Mutating a minibinder against a transglycosylase SLT domain-containing protein

Our target is a transglycosylase SLT domain-containing protein, with this sequence: MGLLGNNRVDRIEEAMKHFKITRTQLDALESYIARKYWVGKAVVNRLVETVLLAGRELDVNPVLILAVMSVESRFNPYAESGAGAQGLMQVMTRVHTDKFEALGQEDDAAFHPQHNVKVGAQILADCIRRRGSVTNGLKCYVGATGPNDGGYSTKVLAEQRRMALAAKIALPR

Our starting minibinder is: MSLKERLEKAKKNYKRILRMGIEDLEEFAWAVQALLQVMGITTKKDVKKFYEEIEEEGIAEVTLEELLDIFENGNFQ

Predicted starting complex, target first:
């Protein structure tokens, strides 16, 4: 049996099948993001593909990753906070240098969209695993020390729902 | 934000892209296209102004035609 599963196109298609997202749904999701956040369709398409691959590898829902990204940076790969959070998922780069070094990048690696998404999704996955739920994982992601996260998890989950409704994607409960 | 301010921020982040050492041309084109969009450099005229700035600093690394292809299509032609 010849296997083509290692090329990018095949991996994206496998991820879509795993998450039960059709091409029509993916196009609707991409159109929603492009319109709402005023980002070009080609940039959105490749970003969503990167998120699909990261979500598949880490077993995290890709719509959740996109919702985090929307709240953190509004899809600006070059976003930078005064506290040192950087890129699409606003990763605290000085805290996670080991993860970026594992990808073969040192300086400015957090502004590389693919690397930022992989590291950010890894942190999110670790948070969800440690805290036992998506909501508590989001509190972990934002660095909340108690149950009050300033509305962060509520905001992320609301946007995830809006994305899913726009694309007619079923979300796991 | 003025065009001048947007071009300055775009140039700063373009230097970051160069320091990343991206060897895959498709990934490089993607990073540059995203940069132009998020910095609001969204007309051919403004892209040409951006090119003039990076060329004057000696950091262009692409031709004007390649930059316009990235802007319009997201790839090199």
């Amino acid at each position: 049996m010849g296997l083509l599963g290692n090329n990018r196109v095949d991996r994206i298609e496998e991820a879509m099948k795993h998450f039960k997202i059709t091409r029509t749904q993916l196009d609707a999701l991409e159109s929603y993001i492009a319109r709402k956040y005023w980002v070009g369709k080609a940039v959105v398409n490749r970003l969503v593909e990167t998120v699909l691959l990261a979500g598949r590898e880490l077993d995290v829902n890709p719509v959740l990753i996109l919702a985090v990204m929307s709240v953190e940076s509004r899809f600006n790969p070059y976003a930078e906070s005064g506290a040192g959070a950087q890129g699409l998922m606003q990763v605290m780069t000085r805290v996670h240098t080991d993860k970026f070094e594992a990808l073969g990048q040192e300086d400015d690696a957090a502004f590389h969209p693919q690397h930022n998404v992989k590291v950010g999704a890894q942190i999110l996955a670790d948070c969800i695993r440690r805290r036992g739920s998506v909501t508590n994982g989001l509190k972990c992601y934002v660095g909340a020390t108690g149950p009050n996260d300033g509305g962060y998890s509520t905001k992320v989950l609301a946007e995830q729902r809006r994305m899913a409704l726009a694309a007619k994607i079923a979300l796991p409960r | 934000m003025s065009l001048k301010e947007r071009l300055e921020k775009a140039k700063k982040n373009y230097k970051r892209i160069l320091r990343m050492g991206i060897e895959d041309l498709e990934e490089f084109a993607w990073a540059v296209q995203a940069l132009l969009q998020v910095m609001g450099i969204t007309t051919k005229k403004d892209v040409k102004k951006f090119y003039e700035e990076i060329e004057e600093e000696g950091i262009a690394e692409v031709t004007l035609e390649e930059l316009l292809d990235i802007f319009e299509n997201g790839n090199f032609q």

Every structure and outcome here is a computed prediction, and none comes from an experiment.

Round 1. We change asparagine 13 to arginine, glutamate 26 to aspartate and glutamate 27 to aspartate. Asn13, in the binder's first helix, rests against target Tyr78. In its second helix, Glu26 grazes target Arg46 and Glu27 hydrogen-bonds to target His112. The predicted verdict is a badly impaired binder, with no reliable placement on the target. We cannot single out a cause, and the starting design remains the parent sequence.

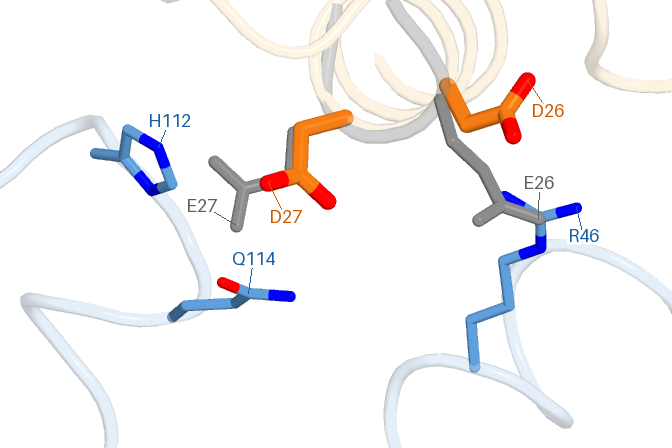
Glutamates 26 and 27 to aspartate, overlaid on the earlier pose, with old side chains gray, new ones orange, and target Arg46, His112 and Gln114 blue. In every panel, a dashed line is a polar contact in that particular model; the discussion ignores those that don't recur across predictions.

Round 2. Next come isoleucine 17 to lysine, arginine 19 to lysine and glutamine 37 to proline. Ile17 lies against target Tyr78, Arg19 forms a salt bridge with target Asp108, and Gln37 hydrogen-bonds to the backbone of target Gly40. This variant is predicted to bind far worse, and no convincing complex emerges. Proline tends to disrupt helices, which makes it a suspect, though an unproven one.

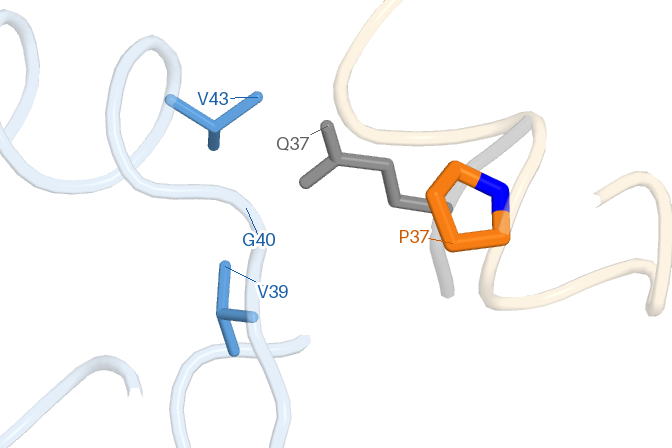
Glutamine 37 to proline, overlaid on the earlier pose, near target Val39, Gly40 and Val43.

Round 3. Now we try isoleucine 17 to methionine, changing only that first-helix neighbor of target Tyr78. Placed in the parent sequence, it shifts predicted binding unfavorably. The docking is again uncertain, so we have no contacts to explain why another hydrophobic residue does less well.

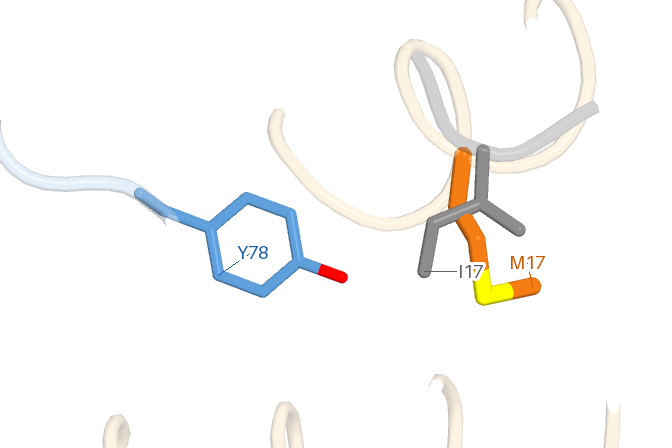
Isoleucine 17 to methionine, beside target Tyr78.

Round 4. We take methionine 39 to glutamate, in the second helix, where Met39 just brushes target Tyr78. The prediction puts it about level with the parent sequence. Glu39 finds no lasting partner, while binder Trp30 gains a hydrogen bond to the backbone of target Val43. Position 39 seems peripheral enough to tolerate a charge. We keep methionine.

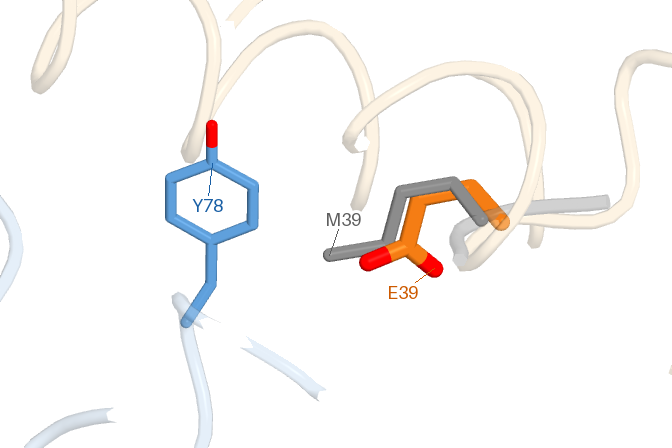
Methionine 39 to glutamate, with target Tyr78.

Round 5. We combine arginine 19 to lysine, alanine 34 to tyrosine and valine 38 to isoleucine. Arg19 pairs with target Asp108; in the second helix, Ala34 touches target Val43, and Val38 meets target Asn76 and Tyr78. The predicted outcome is a large gain of affinity, and this becomes the parent sequence. Tyr34 reaches target Val39, Val43 and Pro77 and hydrogen-bonds to the backbone of target Phe75. Ile38 keeps valine's partners, while Lys19 only grazes Asp108. Binder Trp30 gains the bond to Val43's backbone, and target Tyr78 trades its contacts with binder Ile17 and Ala31 for one with Met39. Tyrosine plausibly fills a hydrophobic space that alanine leaves empty, but this round cannot divide the credit.

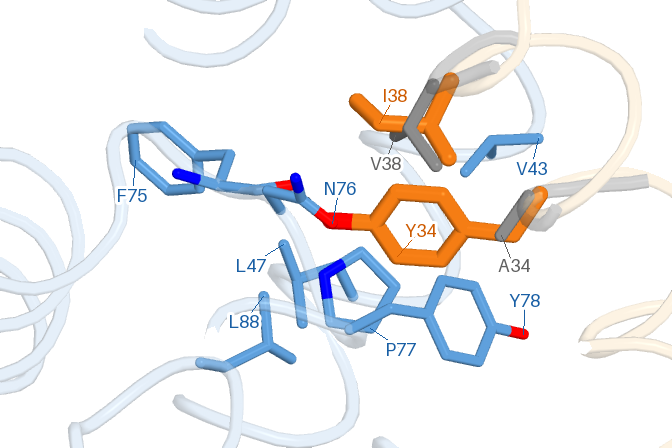
Alanine 34 to tyrosine and valine 38 to isoleucine, near target Val43, Phe75, Asn76, Pro77 and Tyr78.

Round 6. Consider tryptophan 30 to histidine. From the second helix, Trp30 spreads across target Val43, Arg46, Leu47, Pro113 and Gln114, besides bonding to Val43's backbone. The computed call is much worse. His30 touches only target Ala42, and binder Glu27 loses its bond to target His112. The smaller, more polar ring probably cannot cover this broad patch.

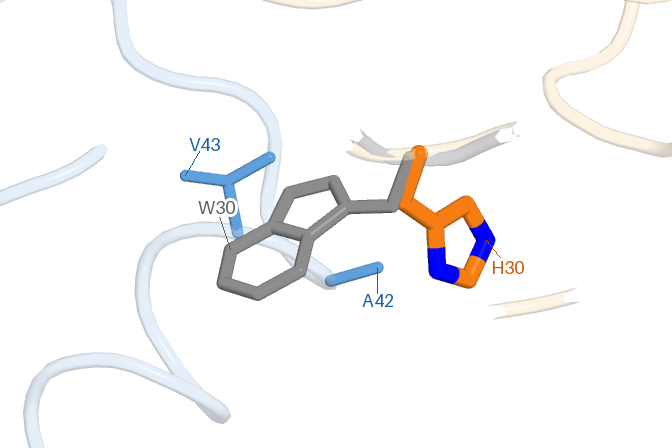
Tryptophan 30 to histidine, with the old binder overlaid on the new pose, near target Ala42 and Val43.

Round 7. We pair isoleucine 17 to phenylalanine with glutamate 27 to leucine. Ile17 now only skims target Tyr78, while Glu27 leans on target His112 and hydrogen-bonds to it. The predicted verdict is an impaired binder. Phe17 reaches both Tyr78 and His112, and Leu27 settles against target Gln114, but binder Arg16 loses its salt bridge to target Glu80. The added hydrophobic contact may not repay the lost polar bonds.

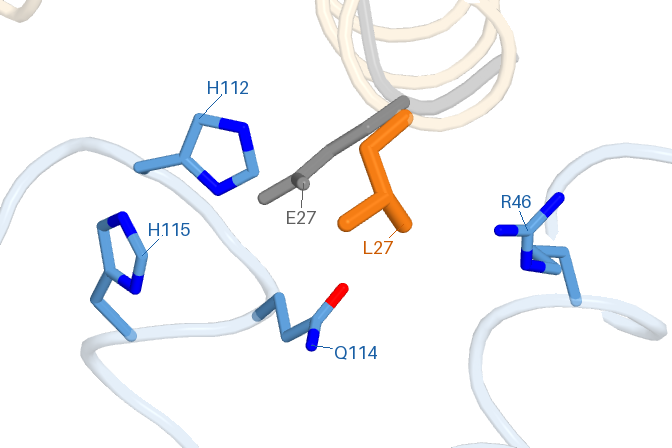
Glutamate 27 to leucine, near target Arg46, His112, Gln114 and His115.

Round 8. Here we change glutamate 26 to glutamine and glutamate 27 to serine. In this parent sequence, Glu26 forms a salt bridge with target Arg46, and Glu27 bonds to target His112. The variant is expected to bind worse. Both new residues hydrogen-bond to Arg46, in Gln26's case through a backbone contact. Neutral groups may be poorer partners for that arginine, although the lost His112 contact could also matter.

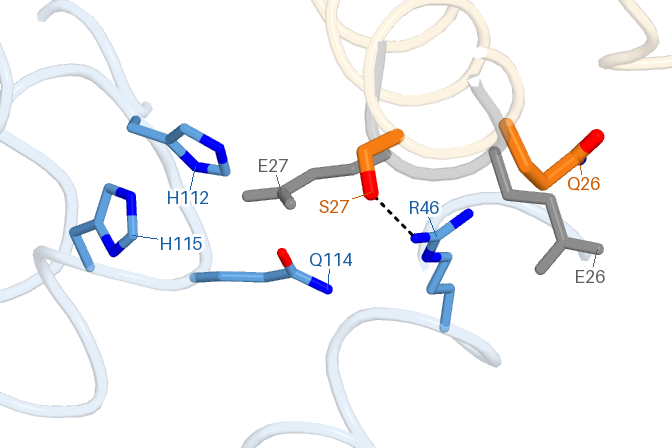
Glutamate 26 to glutamine and glutamate 27 to serine, near target Arg46, His112 and Gln114.

Round 9. Now we try tryptophan 30 to leucine, replacing the ring that spans target Val43, Arg46, Leu47, Pro113 and Gln114. In the parent sequence, this shifts predicted binding sharply for the worse. Leu30 retains only Arg46, and binder Glu27, Tyr34 and Ile38 lose target His112, Val39 and Tyr78, respectively. Taken with histidine, this suggests that neither aromatic nor hydrophobic character suffices without tryptophan's size and shape.

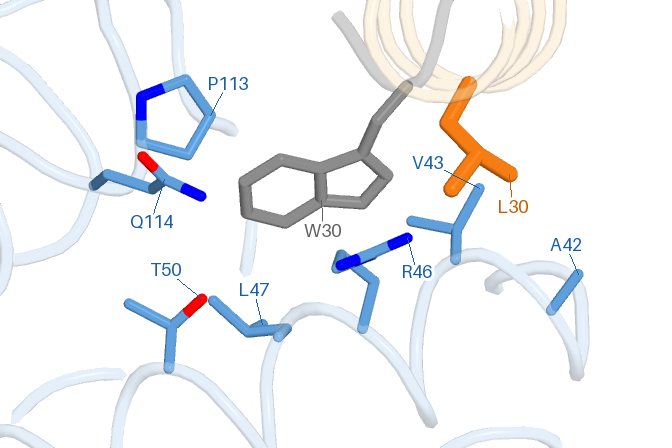
Tryptophan 30 to leucine, among target Val43, Arg46, Leu47, Pro113 and Gln114.

Round 10. We turn glutamine 33 to methionine, at a second-helix position lying against target Val43. The calculation places it roughly level with the parent sequence, which we retain. Met33 touches the same valine, so that contact apparently accepts either a polar or a nonpolar chain of this length.

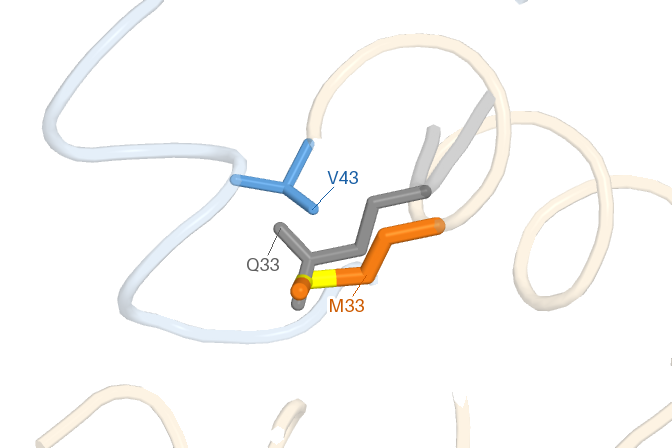
Glutamine 33 to methionine, beside target Val43.

Round 11. Next is arginine 16 to methionine, in the first helix. Arg16 forms a salt bridge with target Glu80 and rests along target Asp108 and Phe111. The predicted outcome is a loss of affinity. Met16 still meets Asp108 and Phe111, but the salt bridge is gone, and binder Met39 slips off target Tyr78. This acidic corner of the target probably wants the positive charge.

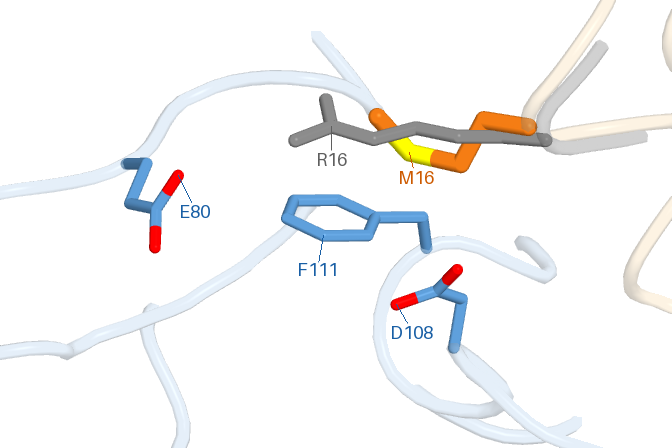
Arginine 16 to methionine, with target Glu80, Asp108 and Phe111.

Round 12. We combine glutamate 27 to glutamine with methionine 39 to phenylalanine. Glu27 bonds to target His112, and Met39 touches target Tyr78. The computed call is no real difference, so the parent sequence stands. Gln27 hydrogen-bonds to target Gln114 instead, and Phe39 stays on Tyr78, which regains binder Ile17 and Ala31 but loses Ile38. These exchanges may simply balance, suggesting that the His112 bond is replaceable.

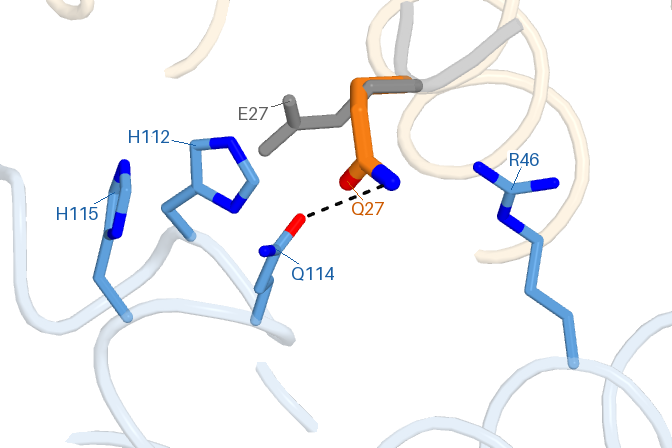
Glutamate 27 to glutamine, near target Arg46, His112 and Gln114.

Round 13. We change arginine 16 to tyrosine, lysine 19 to arginine and glutamine 37 to arginine. Arg16 pairs with target Glu80, Lys19 grazes target Asp108, and Gln37 bonds to the backbone of target Gly40 while touching target Val43. The predicted verdict is a severely impaired binder. Arg19 restores a salt bridge to Asp108, but Tyr16 keeps only the contacts with Asp108 and target Phe111, and Arg37 hardly reaches Gly40 or Val43. Binder Trp30 also loses Val43, and Glu27 its bond to target His112. The damage probably has several sources.

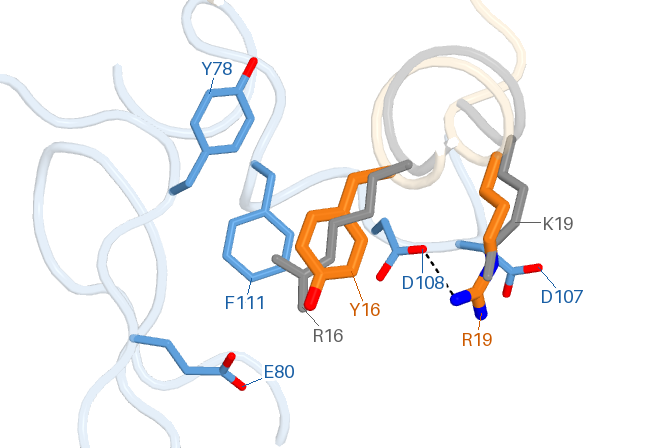
Arginine 16 to tyrosine and lysine 19 to arginine, near target Glu80, Asp108 and Phe111.

Round 14. Now we take tyrosine 34 to alanine, on its own. Tyr34 sits among target Val39, Val43 and Pro77 and bonds to the backbone of target Phe75. The variant is predicted to bind far worse, with no dependable docking. Since Lys19 and Ile38 remain, we can infer that the gain in round 5 relies on the tyrosine.

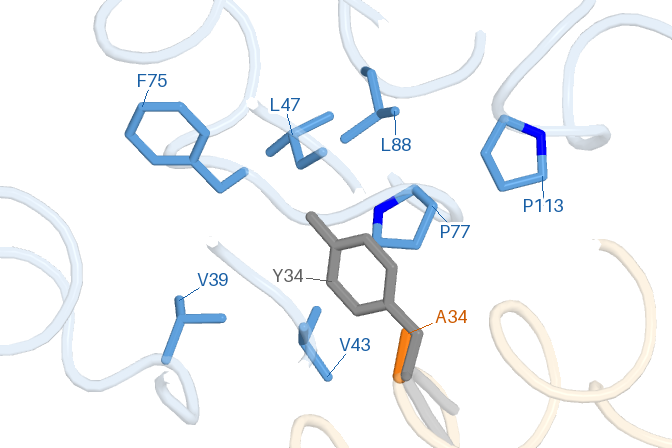
Tyrosine 34 to alanine, among target Val39, Val43, Phe75 and Pro77.

Round 15. We pair tyrosine 34 to threonine with leucine 35 to alanine. Tyr34 occupies that same hollow, and Leu35 lies against target Tyr78. Together they shift predicted binding very unfavorably, leaving the complex ill-defined. Threonine has a hydroxyl but presumably lacks the reach and bulk of tyrosine. We cannot separate out the effect of shortening Leu35.

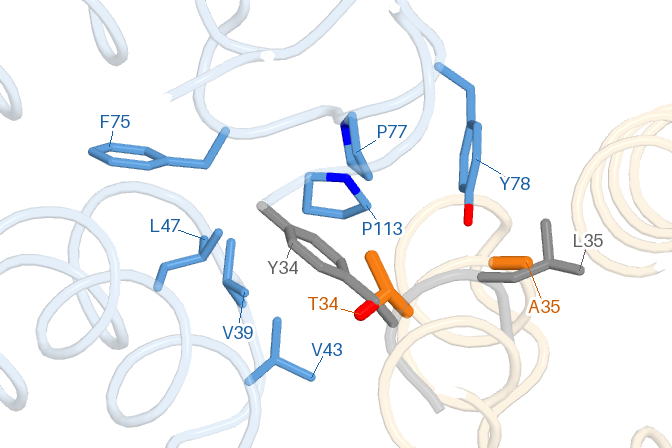
Tyrosine 34 to threonine and leucine 35 to alanine, near target Val43, Phe75, Pro77 and Tyr78.

Round 16. We combine methionine 20 to phenylalanine with glutamine 33 to methionine. Met20, in the first helix, touches target Phe111 and His112, and Gln33 touches target Val43. The prediction places this above the parent sequence, so we carry both forward. Each new residue keeps its predecessor's partners, although binder Glu27 loses its His112 bond and Trp30 some contact with Val43. Because Met33 alone makes little difference, Phe20 is the likelier contributor, perhaps by setting a rigid ring against the target's aromatic pair.

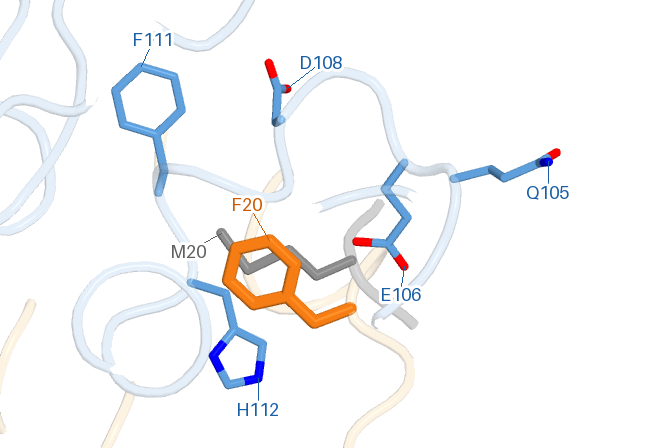
Methionine 20 to phenylalanine, near target Gln105, Asp108, Phe111 and His112.

Round 17. Next comes alanine 31 to isoleucine, in the second helix, where Ala31 only brushes target Tyr78. The predicted outcome is a gain of affinity, giving us a new parent sequence. Ile31 reaches target Pro113, while binder Glu27 recovers its bond to target His112 and Trp30 its contact with target Val43. The larger hydrophobic side chain probably fills a gap and steadies its neighbors.

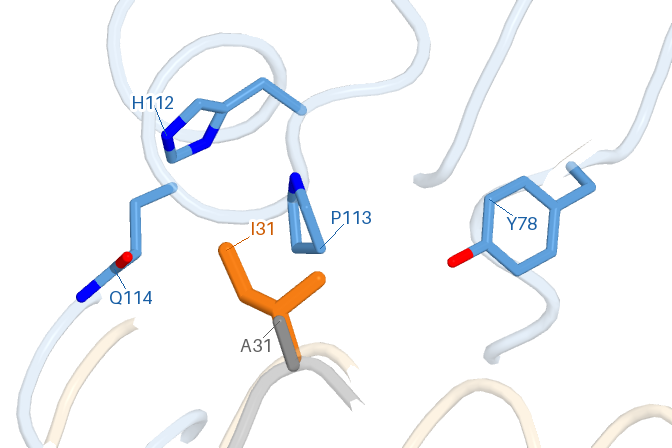
Alanine 31 to isoleucine, near target Tyr78, His112 and Pro113.

Round 18. We change arginine 16 to threonine, isoleucine 22 to alanine and isoleucine 31 to valine. Arg16 now forms salt bridges with target Glu80 and Asp108, Ile22 in the binder's connecting loop skims target His112, and Ile31 meets target Pro113. The computed call is worse. Thr16 still touches Asp108 and target Phe111, Ala22 has no stable partner, and Val31 keeps Pro113. Binder Lys19 picks up a salt bridge to Asp108, but Trp30 loses contact with target Val43 and Gln114. A cost from removing Arg16's charge would fit round 11, though the other mutations may contribute.

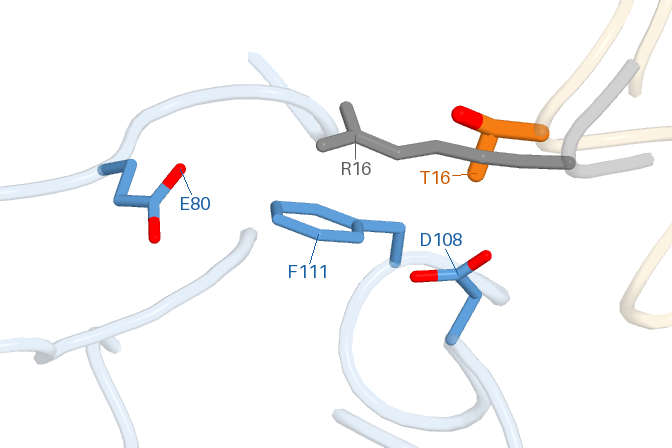
Arginine 16 to threonine, with target Glu80, Asp108 and Phe111.

The best design overall comes from round 17. It carries Lys19, Phe20, Ile31, Met33, Tyr34 and Ile38, has a confidently modelled interface, and is predicted to bind far better than the starting design.

Its sequence is: MSLKERLEKAKKNYKRILKFGIEDLEEFAWIVMYLLQIMGITTKKDVKKFYEEIEEEGIAEVTLEELLDIFENGNFQ

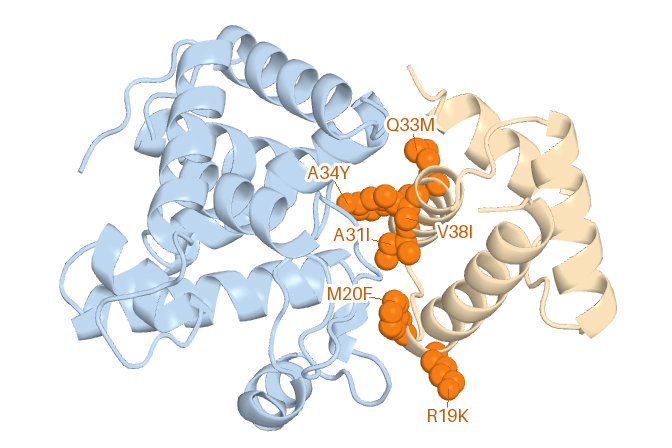
The final complex, with the target pale blue, the binder pale orange, and side chains that differ from the start as orange spheres.

So what does this target want? Above all, the predictions favor large aromatic residues on the binder's second helix: tryptophan at 30, spanning target Val43, Arg46, Leu47, Pro113 and Gln114, and tyrosine at 34, nestled among target Val39, Val43 and Pro77 and bonded to the backbone of Phe75. They also favor isoleucine at 31 against target Pro113. On the first helix, they favor arginine at 16 facing target Glu80 and Asp108, and probably phenylalanine at 20 against target Phe111 and His112.

Binder positions 33 and 39 look tolerant. The evidence for keeping Glu26, a polar residue at 27, Leu35 and Gln37 is weaker, since they change only alongside other mutations. The predictions argue most clearly against shrinking the binder's Trp30 or Tyr34 and against removing the positive charge at position 16.